Nanobody design against a SpoIIAA-like protein

A protein surface that mixes charged, polar and greasy side chains poses an awkward chemical problem. A binder has to cover the nonpolar patches closely enough to displace water, without burying a charge or leaving a polar group with no partner. The target here, a bacterial SpoIIAA-like protein, presented such a mixture across helix, strand and loop. The binder was a nanobody of 124 residues, with three variable loops called CDR1, CDR2 and CDR3.

Target sequence: MTTVLQFEFGKVEIFDFYIVTTMKEGIIVIPEYNNELINVANKYFKNKPFAYITNRVNSYSVDPKIYIETSKIKNLVAFAVVTKEAINMSNVEVEKIFLKKPFQQFETLDEAIYWAKHIIKDTTVA

Starting nanobody: QVQLVESGGGLVQAGGSLRLSCAASRRGYVIMSTAWFRQAPGKEREFVAKIDLYNDKTTYGDSVKGRFTISRDNAEYLVYLQMDSLKPEDTAVYYCAADLEPGYYSGGGGYTYWGQGTQVTVSS

Backbone model:
Amino acid sequence: MTTVLQFEFGKVEIFDFYIVTTMKEGIIVIPEYNNELINVANKYFKNKPFAYITNRVNSYSVDPKIYIETSKIKNLVAFAVVTKEAINMSNVEVEKIFLKKPFQQFETLDEAIYWAKHIIKDTTVA
Amino acid sequence: QVQLVESGGGLVQAGGSLRLSCAASRRGYVIMSTAWFRQAPGKEREFVAKIDLYNDKTTYGDSVKGRFTISRDNAEYLVYLQMDSLKPEDTAVYYCAADLEPGYYSGGGGYTYWGQGTQVTVSS
Repeated sequence: MTTVLQFEFGKVEIFDFYIVTTMKEGIIVIPEYNNELINVANKYFKNKPFAYITNRVNSYSVDPKIYIETSKIKNLVAFAVVTKEAINMSNVEVEKIFLKKPFQQFETLDEAIYWAKHIIKDTTVA
Repeated sequence: QVQLVESGGGLVQAGGSLRLSCAASRRGYVIMSTAWFRQAPGKEREFVAKIDLYNDKTTYGDSVKGRFTISRDNAEYLVYLQMDSLKPEDTAVYYCAADLEPGYYSGGGGYTYWGQGTQVTVSS
């Protein structure tokens, strides 16, 4: 069952082992938004490992300090960015510096979901 | 680190068959695409076949299409190249290669991890 949550910054779609976020056009993602991610993790995943996939179909800015708090979410085990734009690739490399989780960029959701599934599988077995 | 080990090479007569295997050992890495390449003496390395592991899409070089089949084991990290109707021209060292960052330009010529190769010799 897929649940869709609407927030001021965009939407979050909840799946069995991952979430997909889509940020609104022009938003600035600030560290305070991490409170909503913590609530989602607690409510929908509790202690189960899950992955965060951000589908960057809109233009928006990220304050990379948000990833300091995101790194503290114990059952968040993988972070994926989905984008087809080359400019976003260099931005992702800066974001990787701040996030202490497996962090990778993909062109499609299918790639990101496959990657996240196998990261979770490795984490669960360990 | 990703390590790739090919097996299944050998000597076979023209018209025969061989099956190559690529076994991957990895820690903390997810292989997104696996490919086979080959290199005959005095020739440039030639693309043979590729499988995208996230959707099982396969791609073949023109010289092997219809004769070779790339596949994978459901138990993960094993990729096969079934080679049928072998010709002397198929004689080469066959290499398995892996890509952790799928897709576009950098994946085609930029496979990061390579096996040591296995010799296939097709006699007439």

Residues were numbered sequentially along each chain, not by an antibody scheme. All structures were predicted and all outcomes computed from their interfaces, with nothing measured. Each design was made from the running best and compared with it. At first that was the starting nanobody, which the model could not place on the target with confidence.

Design 1 put asparagine in place of the binder's Tyr54 in CDR2, a residue with no reliable contacts to begin with. Computed binding went down. The change traded a broad aromatic ring for a small amide, but the placement stayed uncertain, so no contact explained the loss.

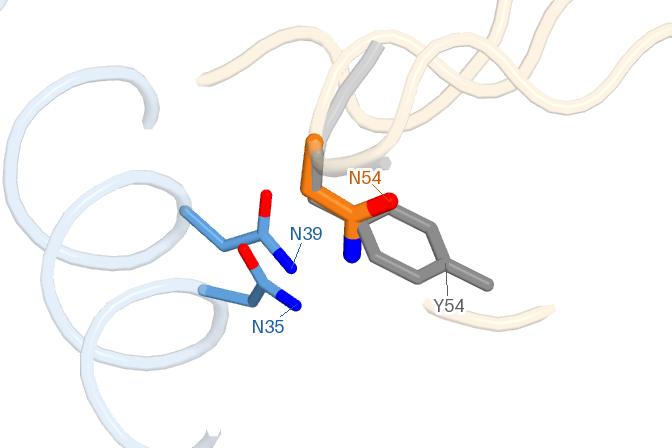
Asparagine in place of Tyr54 near the target's Asn35 and Asn39, with the old binder overlaid on the new pose, the old side chain gray, the new one orange and target residues blue. Each close-up shows one of several predicted models, with close polar atoms joined by dashes; the text goes by what most predictions agree on, which may be fewer bonds.

Design 2 had arginine in place of Leu53 in CDR2 and glutamine in place of Tyr104 in CDR3. Neither original residue had a known partner. The pair was expected to hurt. Both changes made the loops more polar, though without a settled complex neither could be singled out.

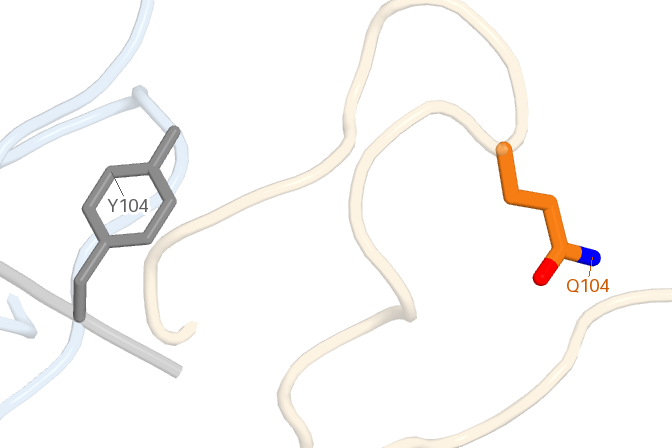
Glutamine in place of Tyr104, with the old binder overlaid on the new pose and no target residue close enough to draw.

Design 3 combined histidine in place of Met32 in CDR1 with tryptophan in place of Tyr104, again at positions with undefined contacts. It was less likely to bind, by the model. The new rings found no dependable place on the target.

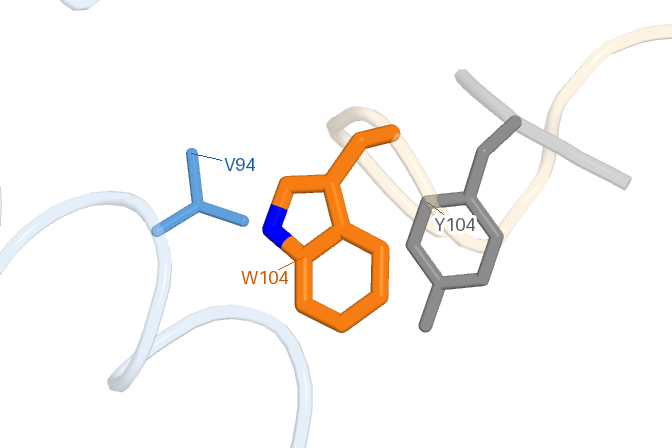
Tryptophan in place of Tyr104 near the target's Val94, with the old binder overlaid on the new pose.

Design 4 changed Met32 alone, which still had no assigned partner, putting glycine in its place. Computed binding fell. Glycine removes the side chain and loosens the backbone, but the uncertain pose could not show which mattered.

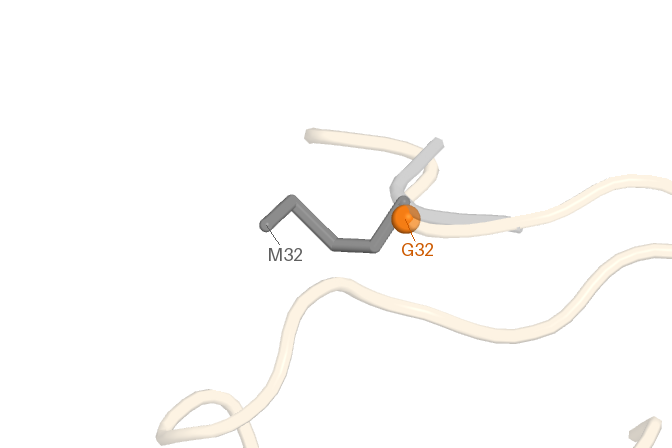
Glycine in place of Met32, with the old binder overlaid on the new pose and no target residue within drawing range.

Design 5 put leucine in place of Arg26 in CDR1, asparagine in place of Leu53 and valine in place of Tyr54. None of the three had established contacts. Together they were expected to hurt, and the nanobody remained without a trustworthy position.

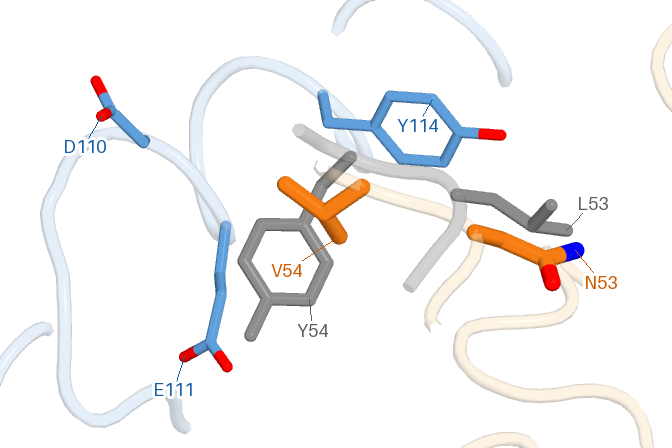
Valine in place of Tyr54 and asparagine in place of Leu53, with the target's Asp110, Glu111 and Tyr114.

Design 6 paired phenylalanine in place of Tyr29 in CDR1 with valine in place of Tyr54, both with unknown surroundings. The model made it less likely to bind. Dropping a hydroxyl from one tyrosine and the ring from the other yielded no interpretable interface.

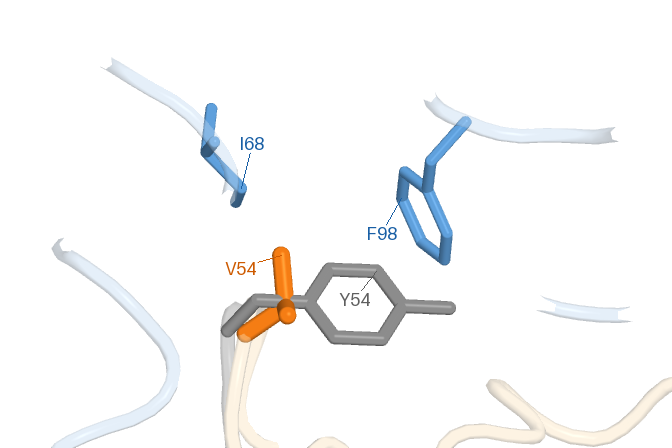
Valine in place of Tyr54 near the target's Ile68 and Phe98, with the old binder overlaid on the new pose.

Design 7 had glutamate in place of Met32, whose neighbors on the target were still unresolved. Computed binding dropped, with no reliable contacts to say why. Like the histidine and glycine designs, it had given up a flexible nonpolar side chain.

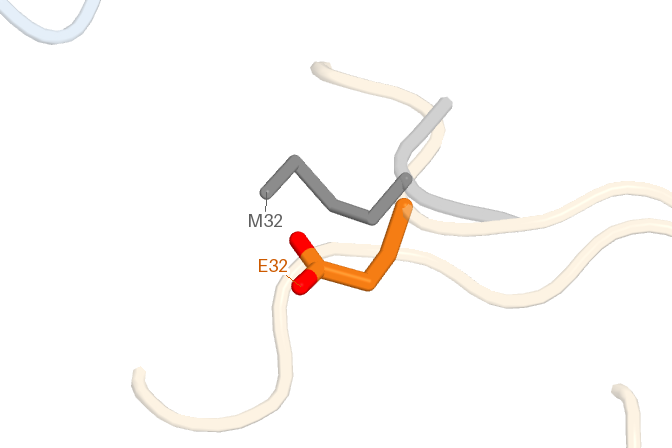
Glutamate in place of Met32, with the old binder overlaid on the new pose and no target residue near enough to show.

Design 8 put alanine in place of Val30 in CDR1 and threonine in place of Glu101 in CDR3, neither of which had a defined contact. This was expected to hurt. The pose stayed doubtful, and the effect of trimming the valine could not be separated from that of removing the charge.

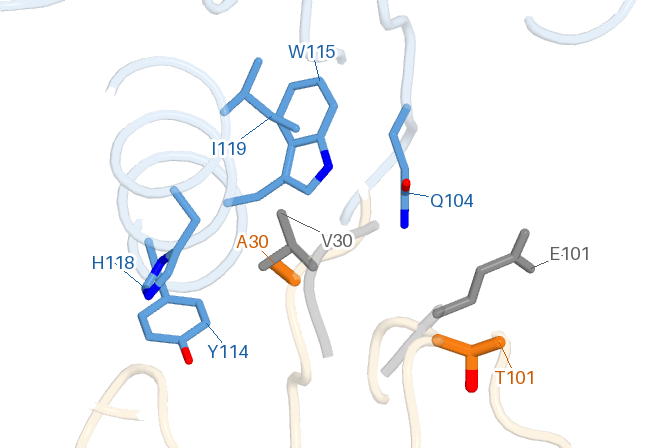
Alanine in place of Val30 and threonine in place of Glu101, with the target's Gln104, Tyr114, Trp115, His118 and Ile119.

Design 9 had isoleucine in place of Leu53, a residue with no known partner so far. It was less likely to bind, by the model. The isomers differ in where they branch, but the placement was too uncertain to tie the result to shape. The starting nanobody remained the running best.

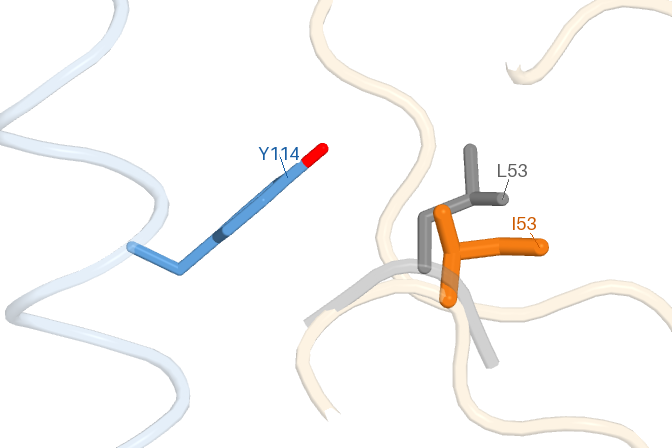
Isoleucine in place of Leu53, with the target's Tyr114.

Design 10 changed CDR3, with lysine in place of Glu101 and leucine in place of Gly103. Neither old residue had identifiable contacts. Computed binding went up by a large margin, and this became the running best. The nanobody now had a defined pose. Its Lys101 hydrogen-bonded to the backbone of the target's Gln105 and lay against the target's Phe106 on the strand, while its Leu103 rested on the target's helical His118 and Ile119. Leucine probably supplied a nonpolar anchor where glycine had offered none, and losing the glutamate may have eased the approach to a helix bearing several acidic residues. The changes came together, so neither could take the credit alone.

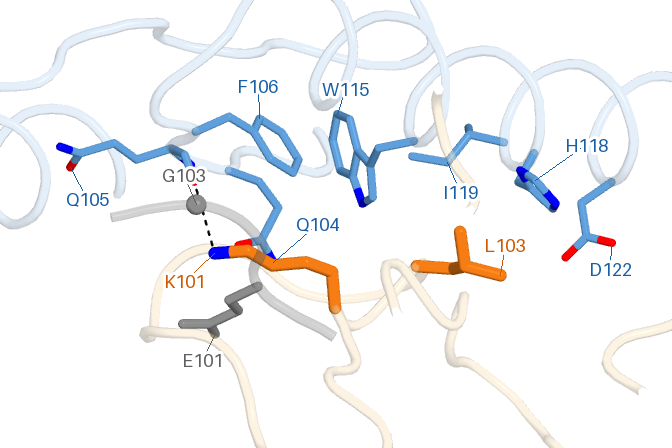
Leucine in place of Gly103 and lysine in place of Glu101, with the old binder overlaid on the new pose and target residues including Gln105, Phe106, His118 and Ile119.

Design 11 put tyrosine in place of Asp99, arginine in place of Tyr104 and glycine in place of Ser106, all in CDR3. Asp99 had made no lasting contact, and Tyr104 had lain against the target's Asp122 and hydrogen-bonded to it. Ser106 had touched the target's Lys96 and Phe103 and hydrogen-bonded to the backbone of the target's Lys101 and Phe103. The set was expected to help, and all three were carried forward.

The new residues did little directly: Tyr99 and Gly106 held no steady contact, and Arg104 only grazed the target's Pro102 and Asp122. Elsewhere, the binder's Lys101 gained a hydrogen bond to the target's Gln104, and the binder's Tyr105 settled against the target's Lys100 and Lys101. Tyr105 lost a backbone hydrogen bond to the target's Gln104, and the binder's Leu53 lost its packing with the target's Tyr114. A reseating of CDR3 may have accounted for the gain, but the contacts did not identify which change caused it.

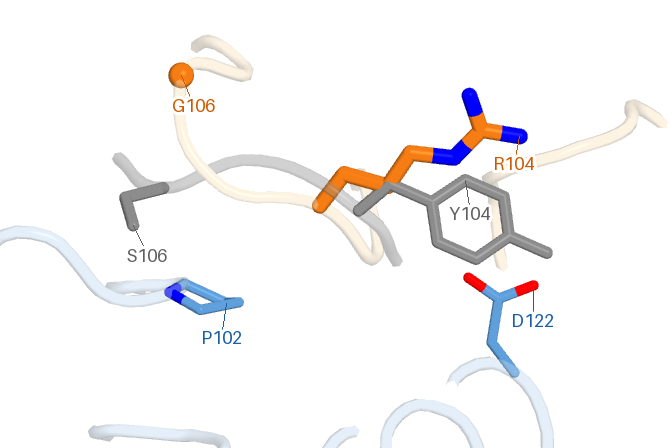
Glycine in place of Ser106 and arginine in place of Tyr104, with the target's Pro102 and Asp122 and the old binder overlaid on the new pose.

Design 12 had valine in place of the binder's Lys101, which had hydrogen-bonded to the target's Gln104 and the Gln105 backbone while touching Phe106. It was more likely to bind, by the model, and became the running best. Val101 gave up those hydrogen bonds and nestled against the target's Gln104, Phe106 and Trp115. A compact nonpolar group probably suited this aromatic spot better than a long charged one, which is costly to strip of water. Threonine, similar in shape, had been in a losing design, but it carries a hydroxyl and had come alongside Ala30 and without Leu103.

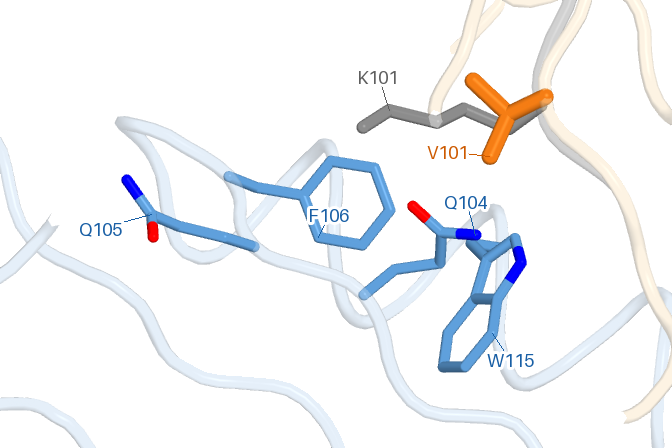
Valine in place of Lys101, with the target's Gln104, Gln105, Phe106 and Trp115.

Design 13 put isoleucine in place of Leu53, which in the running best was again seated against the target's Tyr114. Computed binding went down sharply. Ile53 merely brushed the ring. Branching next to the backbone probably left it unable to reach as leucine did, so nonpolar character alone seemed insufficient. The direction agreed with design 9.

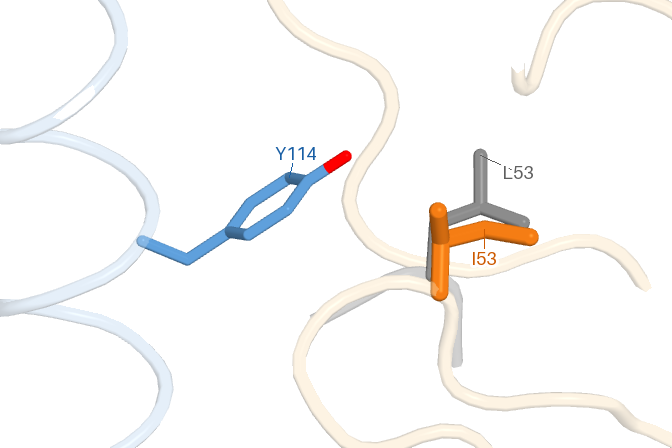
Isoleucine in place of Leu53 beside the target's Tyr114.

Design 14 had proline in place of the same Leu53, the partner of the target's Tyr114. This was expected to hurt greatly. Pro53 kept no stable contact, and the whole pose shifted. Proline has a short reach and constrains the backbone, so it may have both lost the ring and distorted CDR2.

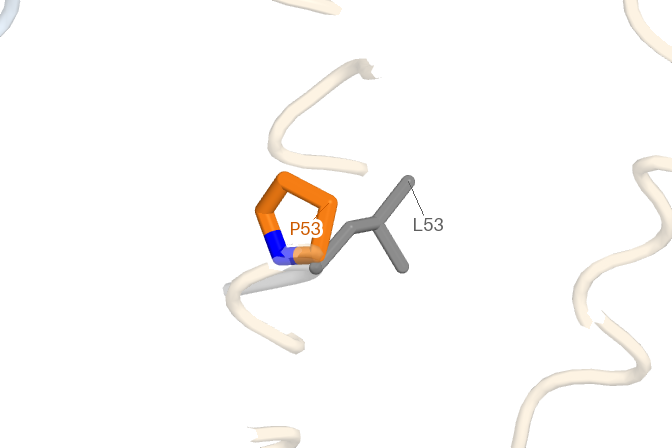
Proline in place of Leu53, with the old binder overlaid on the new pose and no target residue close enough to draw.

Design 15 put phenylalanine in place of Ile31 in CDR1, and in CDR3 tryptophan in place of Tyr105 and leucine in place of Gly108. Ile31 had only skimmed the target's Tyr114. Tyr105 had hydrogen-bonded to the target's Lys100 and lain along its Lys100, Lys101 and Pro102, and the Gly108 backbone had hydrogen-bonded to the target's Gln104. The design was less likely to bind, by the model.

Phe31 still only skimmed Tyr114, and Trp105 kept the target's Lys101 and Pro102 but lost Lys100. Leu108 lost the backbone bond and spread over the target's Val92, Glu93, Lys96, Phe103 and Gln104. New backbone hydrogen bonds linked the binder's Gly106 to the target's Lys96, and its Gly107 and Gly109 to the target's Gln104. These additions evidently did not offset the cost, which may have come from the lost Lys100 contact or the rearranged loop.

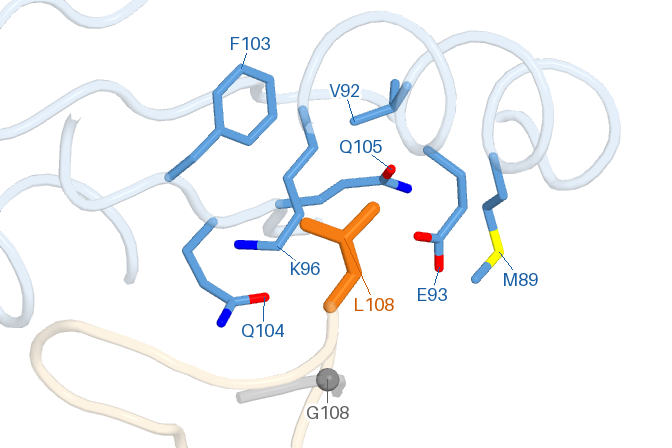
Leucine in place of Gly108, with the old binder overlaid on the new pose and target residues including Val92, Glu93, Lys96, Phe103 and Gln104.

Design 16 had asparagine in place of Tyr54, leucine in place of Tyr105 and leucine in place of Gly109. Tyr54 had covered the target's Asp110, Glu111 and Tyr114, Tyr105 had held the target's loop from Lys100 to Pro102, and Gly109 had lightly touched the target's Gln104. Computed binding went down. Asn54 kept the same neighbors with a smaller side chain, and Leu109 reached the target's Glu93. Leu105 touched both lysines but lost Pro102 and the hydrogen bond to Lys100. Both replacements for Tyr105 had lost that bond, which suggested a role for its hydroxyl, although neither was tested alone.

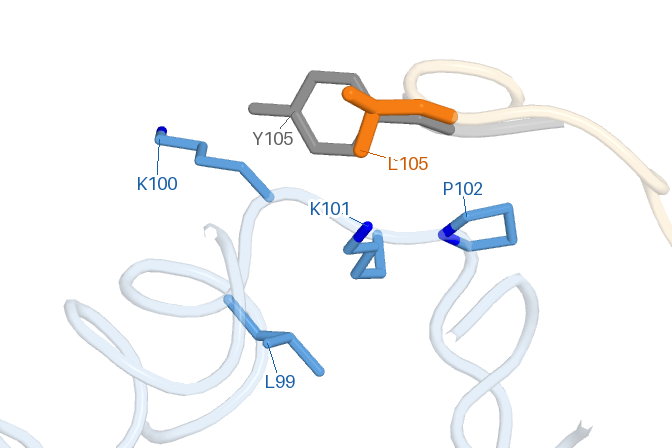
Leucine in place of Tyr105, with the target's Leu99, Lys100, Lys101 and Pro102.

The best overall was design 12, far more likely to bind than the start, by the model, and with a confidently predicted interface. It differed from the start only in CDR3, carrying Tyr99, Val101, Leu103, Arg104 and Gly106.

Final nanobody: QVQLVESGGGLVQAGGSLRLSCAASRRGYVIMSTAWFRQAPGKEREFVAKIDLYNDKTTYGDSVKGRFTISRDNAEYLVYLQMDSLKPEDTAVYYCAAYLVPLRYGGGGGYTYWGQGTQVTVSS

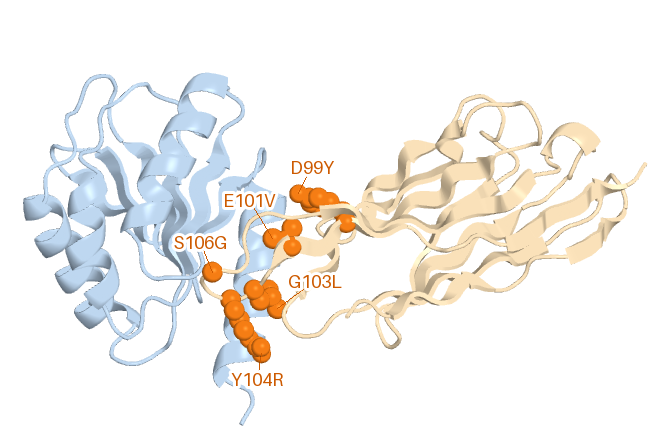
The whole final complex, with the target pale blue, the binder pale orange and side chains that differ from the start as orange spheres.

The predictions favored a binder that covered the target's aromatic patch with well-fitted nonpolar side chains. In CDR3, that meant a compact valine at 101 against the target's Phe106 and Trp115, and a leucine at 103 on its His118 and Ile119. Between them, the backbone of the binder's Pro102 hydrogen-bonded to the target's Trp115. The other loops surrounded the target's Tyr114 with Val30, Met32, Leu53 and Tyr54, with Val30 also reaching the target's His118 and Met32 its Phe106 and Glu111. At the polar edge, the predictions favored keeping Tyr105 for the target's Lys100 loop and Gly108 for a backbone bond to its Gln104.

The clearest things to avoid were isoleucine or proline at binder position 53, and a charged side chain at 101 where valine would fit. Replacing Met32 or Tyr54, or adding bulk to the CDR3 glycines at 108 and 109, was also disfavored, though on weaker evidence from uncertain poses or combined changes.